The target is a KH domain-containing protein from Spiroplasma: MYIDELTKLIEPLINKEDSILFYEIRQLPSLEQDIVNLLVMCHQEIFGHVVGKNGQVANSLRKLINLRSAIDYKKVNLTFELL

We start from this antibody Fv: VH: EVQLQESGPSLVKPSQTLSLTCSVTGDEFYSTGGSWIRKFPGNKLEYMGYIVYDGDTYYHPSLKSRISITRDTSKNQYYLQLNSVTTEDTATYYCASALGVVWGAGTTVTVSS VL: DIVLTQSPATLSVTPGDSVSLSCRASQSIKDDLHWYQQKSHESPRLLIKYASTLMSGIPSRFSGSGSGTDFTLSINSVETEDFGMYFCQQLKSFPFTFGGGTKLEIK

The site spans the target's strands, including R26 and the stretch from K75 to L83, a loop around P29, and a helical surface around R62. Numbering is sequential along each chain. Antibody residues carry the label heavy or light, and all others are the target's. Every structure and binding outcome here is a computational estimate, and none has been measured.

## Design 1

We begin with heavy T32V and light K92W. The threonine hydrogen-bonds to the backbone of target F80, while the lysine just grazes R26.

Against the start, the pair is predicted to be very harmful, and no reliable complex emerges. Valine lacks threonine's hydroxyl and tryptophan adds bulk, so either could be responsible. The start remains the running best.

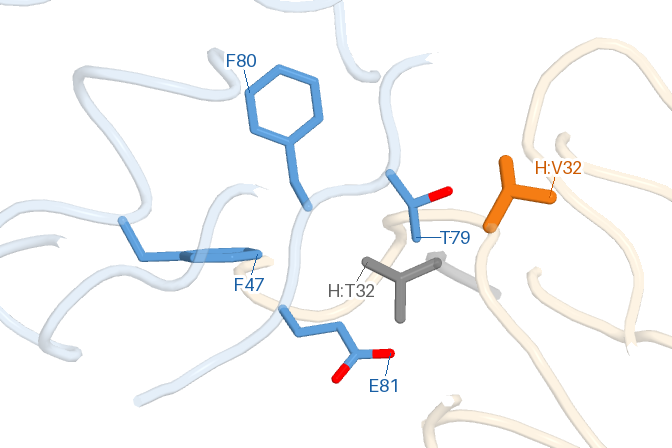
Heavy T32V near target T79, F80 and E81, with the old side chain gray, the new one orange and target residues blue. In every panel, a dashed line is a polar contact in that particular model; the description keeps to bonds found in a majority of the models.

## Design 2

Next come heavy S31N and light L91M. The serine has no consistent partner, and the leucine's backbone hydrogen-bonds to target R26.

The prediction is strongly helpful, so both mutations enter the running best. Heavy N31 rests against target V51 and F80, hydrogen-bonds to R62, and pairs backbone to backbone with F80. Light M91 only brushes L28 and P29. The amide plausibly bridges helix and strand, though we cannot divide the credit.

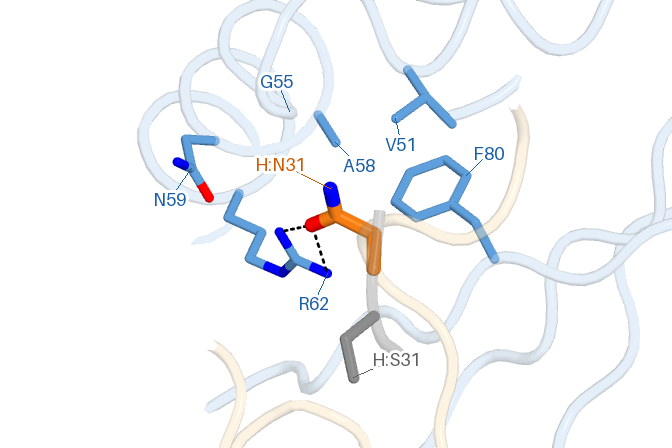
Heavy S31N near target V51, R62 and F80, with the old binder laid onto the new pose.

## Design 3

Now take heavy N31L with heavy L99R. The asparagine holds those contacts with target V51, R62 and F80, while the leucine lightly touches M41 and E81.

This is predicted to do great harm, leaving the binding geometry uncertain. A leucine side chain cannot hydrogen-bond to R62, and arginine may be unwelcome beside the nonpolar M41.

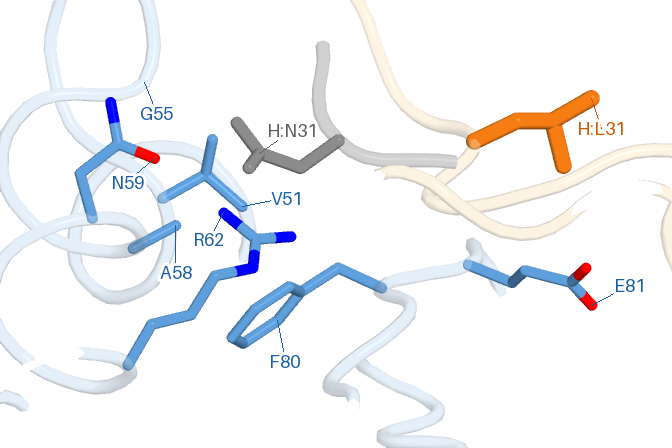
Heavy N31L near target V51, R62 and F80, with the variant laid onto the earlier design's pose.

## Design 4

Heavy N31S restores the serine at that same contact with target R62 and F80. Alongside it, heavy V52D replaces a valine lying against N77.

Together they are predicted to be very harmful, with no dependable placement. The start docks with serine, so suspicion also falls on the new charge, which crowds the acidic heavy D54 and D56.

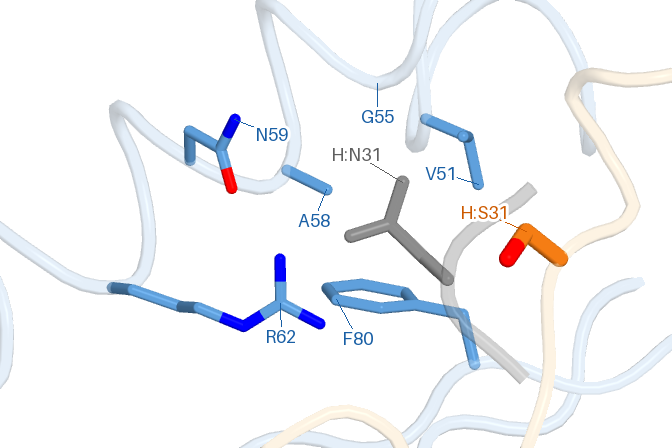
Heavy N31S beside target V51, R62 and F80.

## Design 5

Two tyrosines change in heavy Y53I and light Y50R. The heavy one lies against target R62 and T79, with a backbone hydrogen bond to T79. The light one covers E24, R26 and M41.

A strongly harmful prediction follows, and the complex is unresolved. Each ring may offer a flat surface for a target arginine, and light R50 could repel R26.

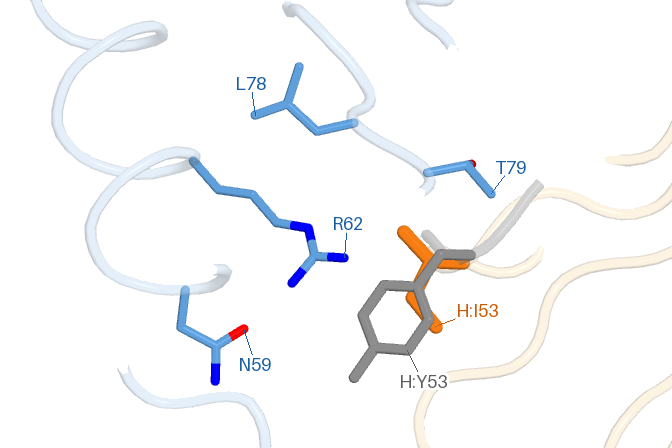
Heavy Y53I beside target N59, R62 and T79.

## Design 6

Heavy G33Q adds a side chain where glycine skims target T79 and E81.

It is predicted to be harmful. The glutamine presses against T79, while heavy Y53 loses its backbone hydrogen bond there and heavy D54 trades its salt bridge with R62 for one with K75. The extra bulk probably displaces its neighbors.

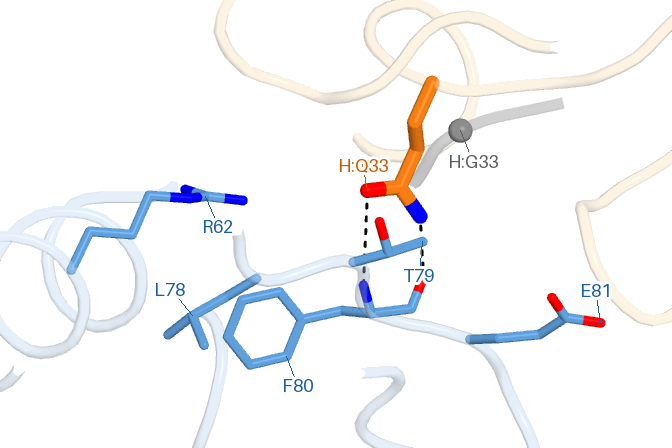
Heavy G33Q near target T79, F80 and E81.

## Design 7

At the same glycine by target T79 and E81 we try heavy G33N, adding light S93R at a serine that grazes P29.

The predicted effect is very harmful. Light R93 still only grazes P29. Heavy N33 leans on T79, and nearby heavy E28, Y30 and N31 lose contact with F47, N54 and V51, respectively. Crowding is again plausible, but the arginine may contribute.

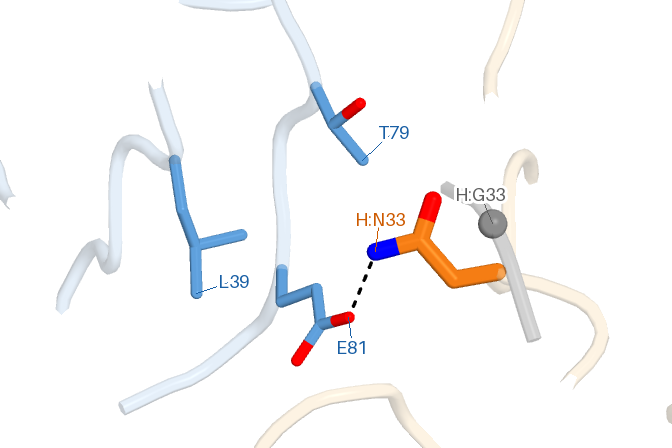
Heavy G33N near target L39, T79 and E81.

## Design 8

Here we pair heavy S97H with light D31Q. The serine sits at the edge of target E81, and the aspartate forms a salt bridge with R26.

The combination is predicted to be harmful. Heavy H97 meets E81 and L82 and hydrogen-bonds to the L82 backbone. But light Q31 lets go of R26, which light D32 picks up, and heavy N31 loses V51 and its backbone pairing with F80. The rearrangement seems to cost more than it gains.

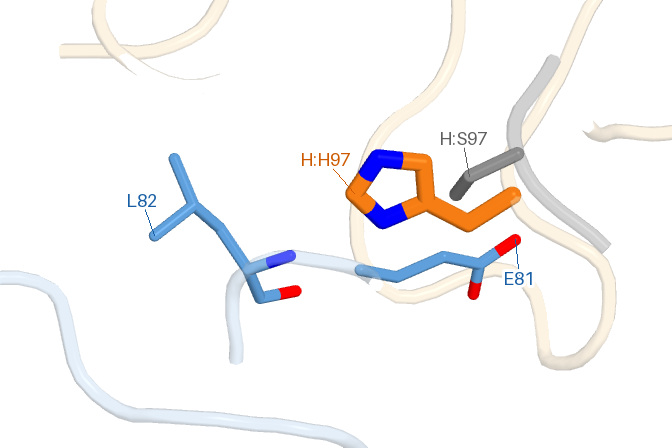
Heavy S97H beside target E81 and L82.

## Design 9

Consider heavy T32R and heavy Y50L. The threonine now only skirts target T79, F80 and E81, and the tyrosine rests on L28.

These are predicted to be highly harmful, and no trustworthy arrangement appears. Arginine may be too large so near the strand, or leucine too short to replace the ring.

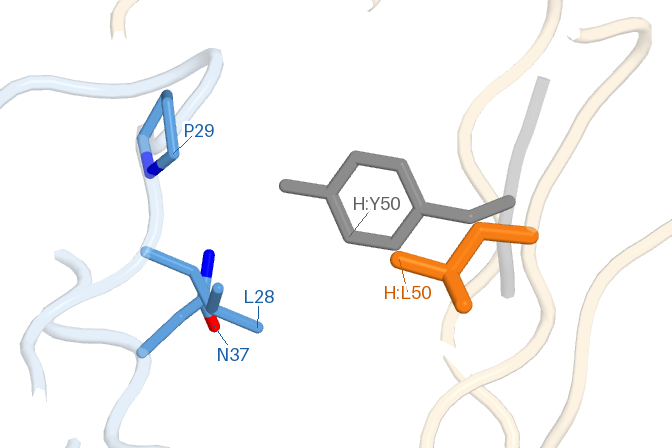
Heavy Y50L near target L28, P29 and N37.

## Design 10

Heavy Y58F removes a single hydroxyl. The tyrosine lies against target S30 and L31 and hydrogen-bonds to N37.

The mutation is predicted to be helpful and joins the running best. The ring shifts onto L28 and P29, while heavy D56 switches its hydrogen bond from N77 to N37. A nonpolar ring likely suits this greasy patch, especially when a neighbor can satisfy N37.

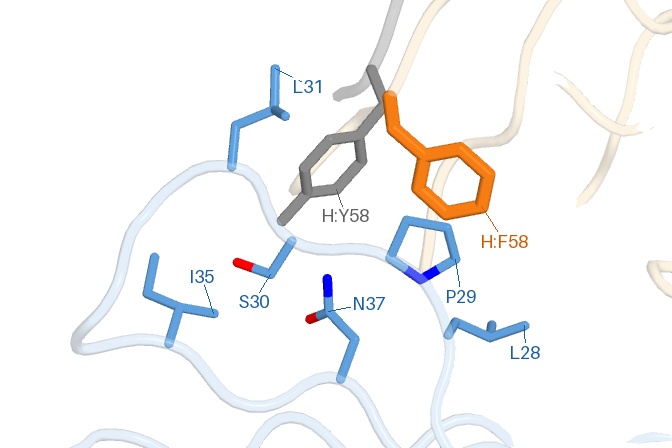
Heavy Y58F among target L28, P29, L31 and N37.

## Design 11

Heavy G33A and heavy D54E each add one carbon. The glycine skims target T79 and E81, and the aspartate currently just rests against N77.

Predicted to be helpful, both are carried forward, and the antibody shifts on the target. Heavy A33 only brushes T79. Heavy E54 keeps N77, forms a salt bridge with R62 and hydrogen-bonds to the L78 backbone, while heavy D56 pairs with K75. Longer reach may let each acid have its own basic partner.

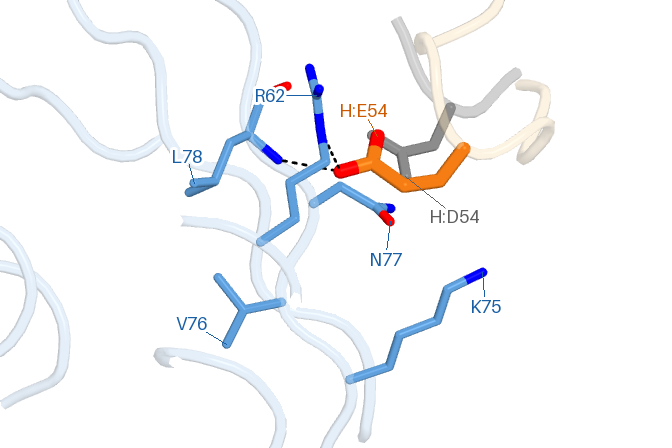
Heavy D54E near target R62, K75, N77 and L78.

## Design 12

We move to heavy A33P and heavy S97Y. The alanine brushes target T79, and the serine now hydrogen-bonds to E81.

The pair comes out as very harmful in the prediction. Proline presses on T79, tyrosine finds no stable partner, and the backbone hydrogen bonds from heavy N31 to F80 and heavy A98 to E81 disappear. Rigidity or bulk may be spoiling the fit along the strand.

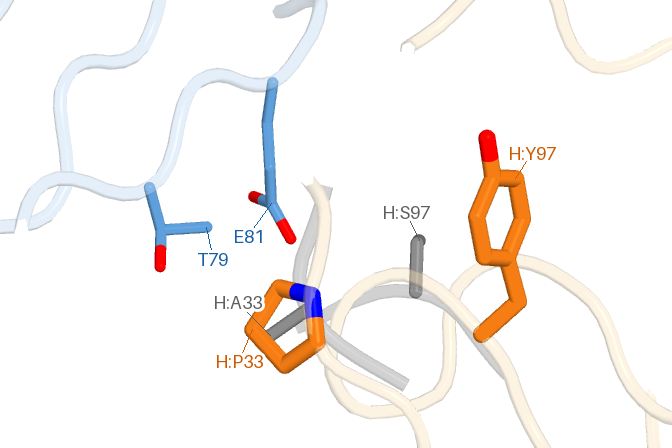
Heavy A33P and heavy S97Y near target T79 and E81.

## Design 13

The mutations here are heavy Y50R and light F94A. The tyrosine lightly touches target L28, P29 and N37, and the phenylalanine lies against L31.

They are predicted to be severely harmful. Heavy R50 hydrogen-bonds to the P29 backbone, but light A94 scarcely reaches L31 and heavy F58 leaves N37. One polar bond probably cannot replace the aromatic cover around this loop.

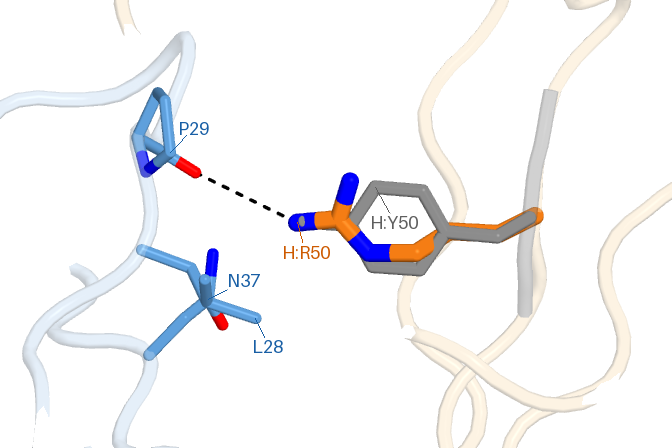
Heavy Y50R near target L28, P29 and N37.

## Design 14

Heavy E54D shortens the glutamate that engages target R62, N77 and the L78 backbone.

The reversal is predicted to be harmful. Aspartate gives up those contacts and forms a salt bridge with K75 instead. Since the charge and heavy A33 are unchanged, length itself appears to matter.

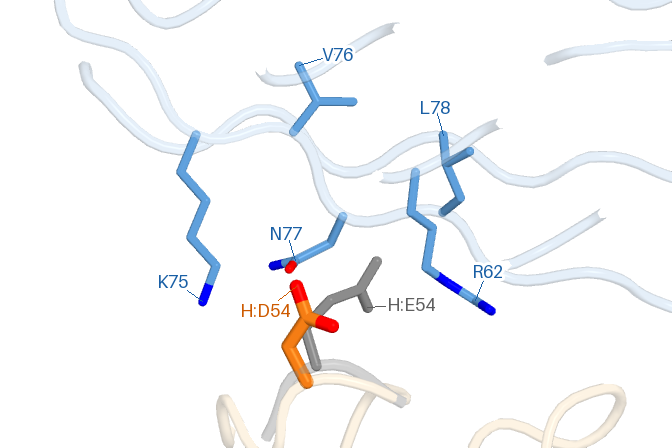
Heavy E54D near target R62, K75, N77 and L78.

## Design 15

Turn to light Y50I and light K92V. The tyrosine covers target R26 and M41, while the lysine grazes P29.

The prediction is harmful. Light V92 still grazes P29, but light I50 hardly reaches R26 and loses M41. Heavy S97 and L99 also lose hydrogen bonds to E81. The missing ring is a likely cause, though it is not tested alone.

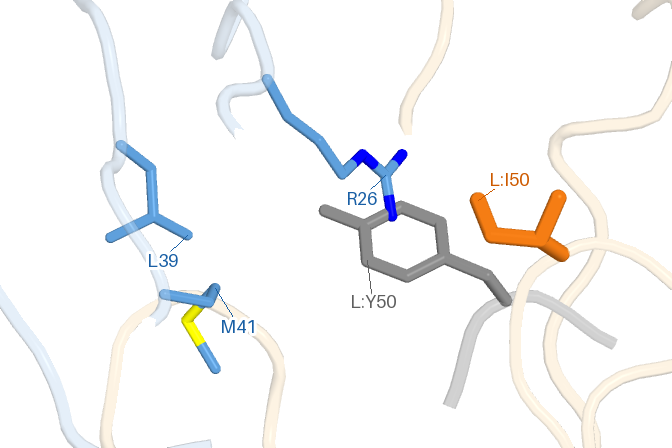
Light Y50I near target R26, L39 and M41.

## Design 16

Heavy E28K reverses the charge of a residue lying against target F47.

This is predicted to be harmless, with no clear gain, so the running best keeps glutamate. The lysine has no lasting contact, and heavy N31 loses its backbone pairing with F80. Neither interaction seems essential here.

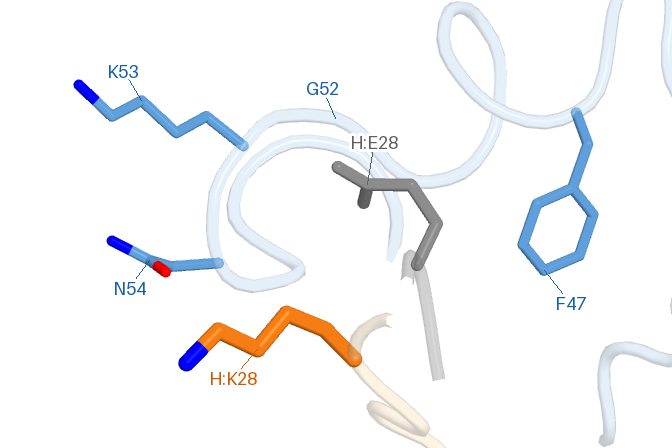
Heavy E28K near target F47, K53 and N54.

## Design 17

We combine heavy A98K with light S93E. The alanine's backbone hydrogen-bonds to target E81, and the serine grazes P29.

The result is predicted to be very harmful, with no credible docking. Lysine might complement E81 in charge, but may lack room where the backbone approaches so closely. The glutamate's share is unknown.

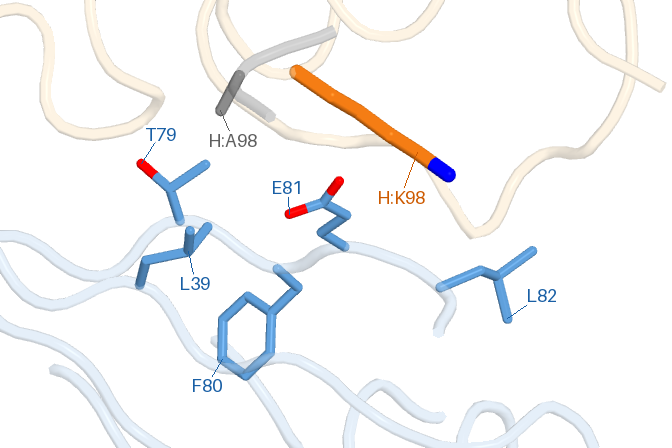
Heavy A98K near target L39, E81 and L82.

## What this target wants

The overall best is design 11, predicted to bind much better than the start. It carries heavy S31N, G33A, D54E and Y58F with light L91M, and its modelled interface is well defined: VH: EVQLQESGPSLVKPSQTLSLTCSVTGDEFYNTAGSWIRKFPGNKLEYMGYIVYEGDTFYHPSLKSRISITRDTSKNQYYLQLNSVTTEDTATYYCASALGVVWGAGTTVTVSS VL: DIVLTQSPATLSVTPGDSVSLSCRASQSIKDDLHWYQQKSHESPRLLIKYASTLMSGIPSRFSGSGSGTDFTLSINSVETEDFGMYFCQQMKSFPFTFGGGTKLEIK

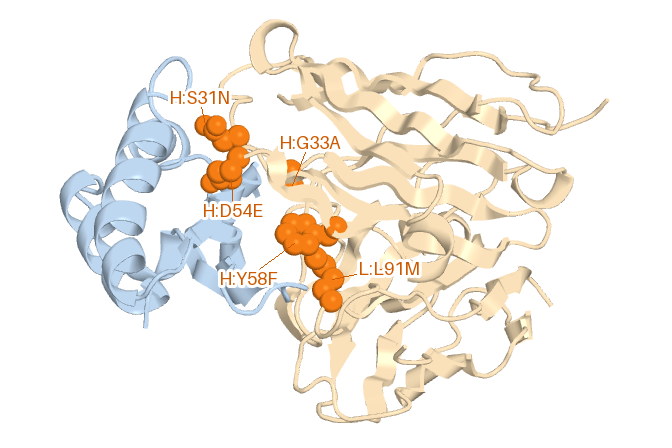
The whole final complex, with the target pale blue, the binder pale orange and side chains that differ from the start as orange spheres.

The predictions favor a close, polar fit along the target's last strand. Heavy N31 hydrogen-bonds to R62 and F80, while heavy S97 and the backbones of heavy A98, L99 and V101 hold E81. Small residues at heavy 32, 33, 97 and 98 appear to leave room for this.

They also favor acids facing the target's basic residues: glutamate at heavy 54 to reach R62, heavy D56 at K75, and light D31 at R26. Light K49 answers the acidic E24. Aromatic rings supply cover, with heavy Y53 on R62, light Y50 on R26 and M41, and phenylalanines at heavy 58, light 94 and light 96 around the P29 to L31 loop.

The predictions discourage adding bulk beside the strand, shortening heavy E54, or trading these rings for aliphatic or charged side chains. The firmest lessons come from the single mutations at heavy 33, 54 and 58, along with the tolerance for lysine at heavy 28. The rest depend on paired mutations or modelled contacts alone.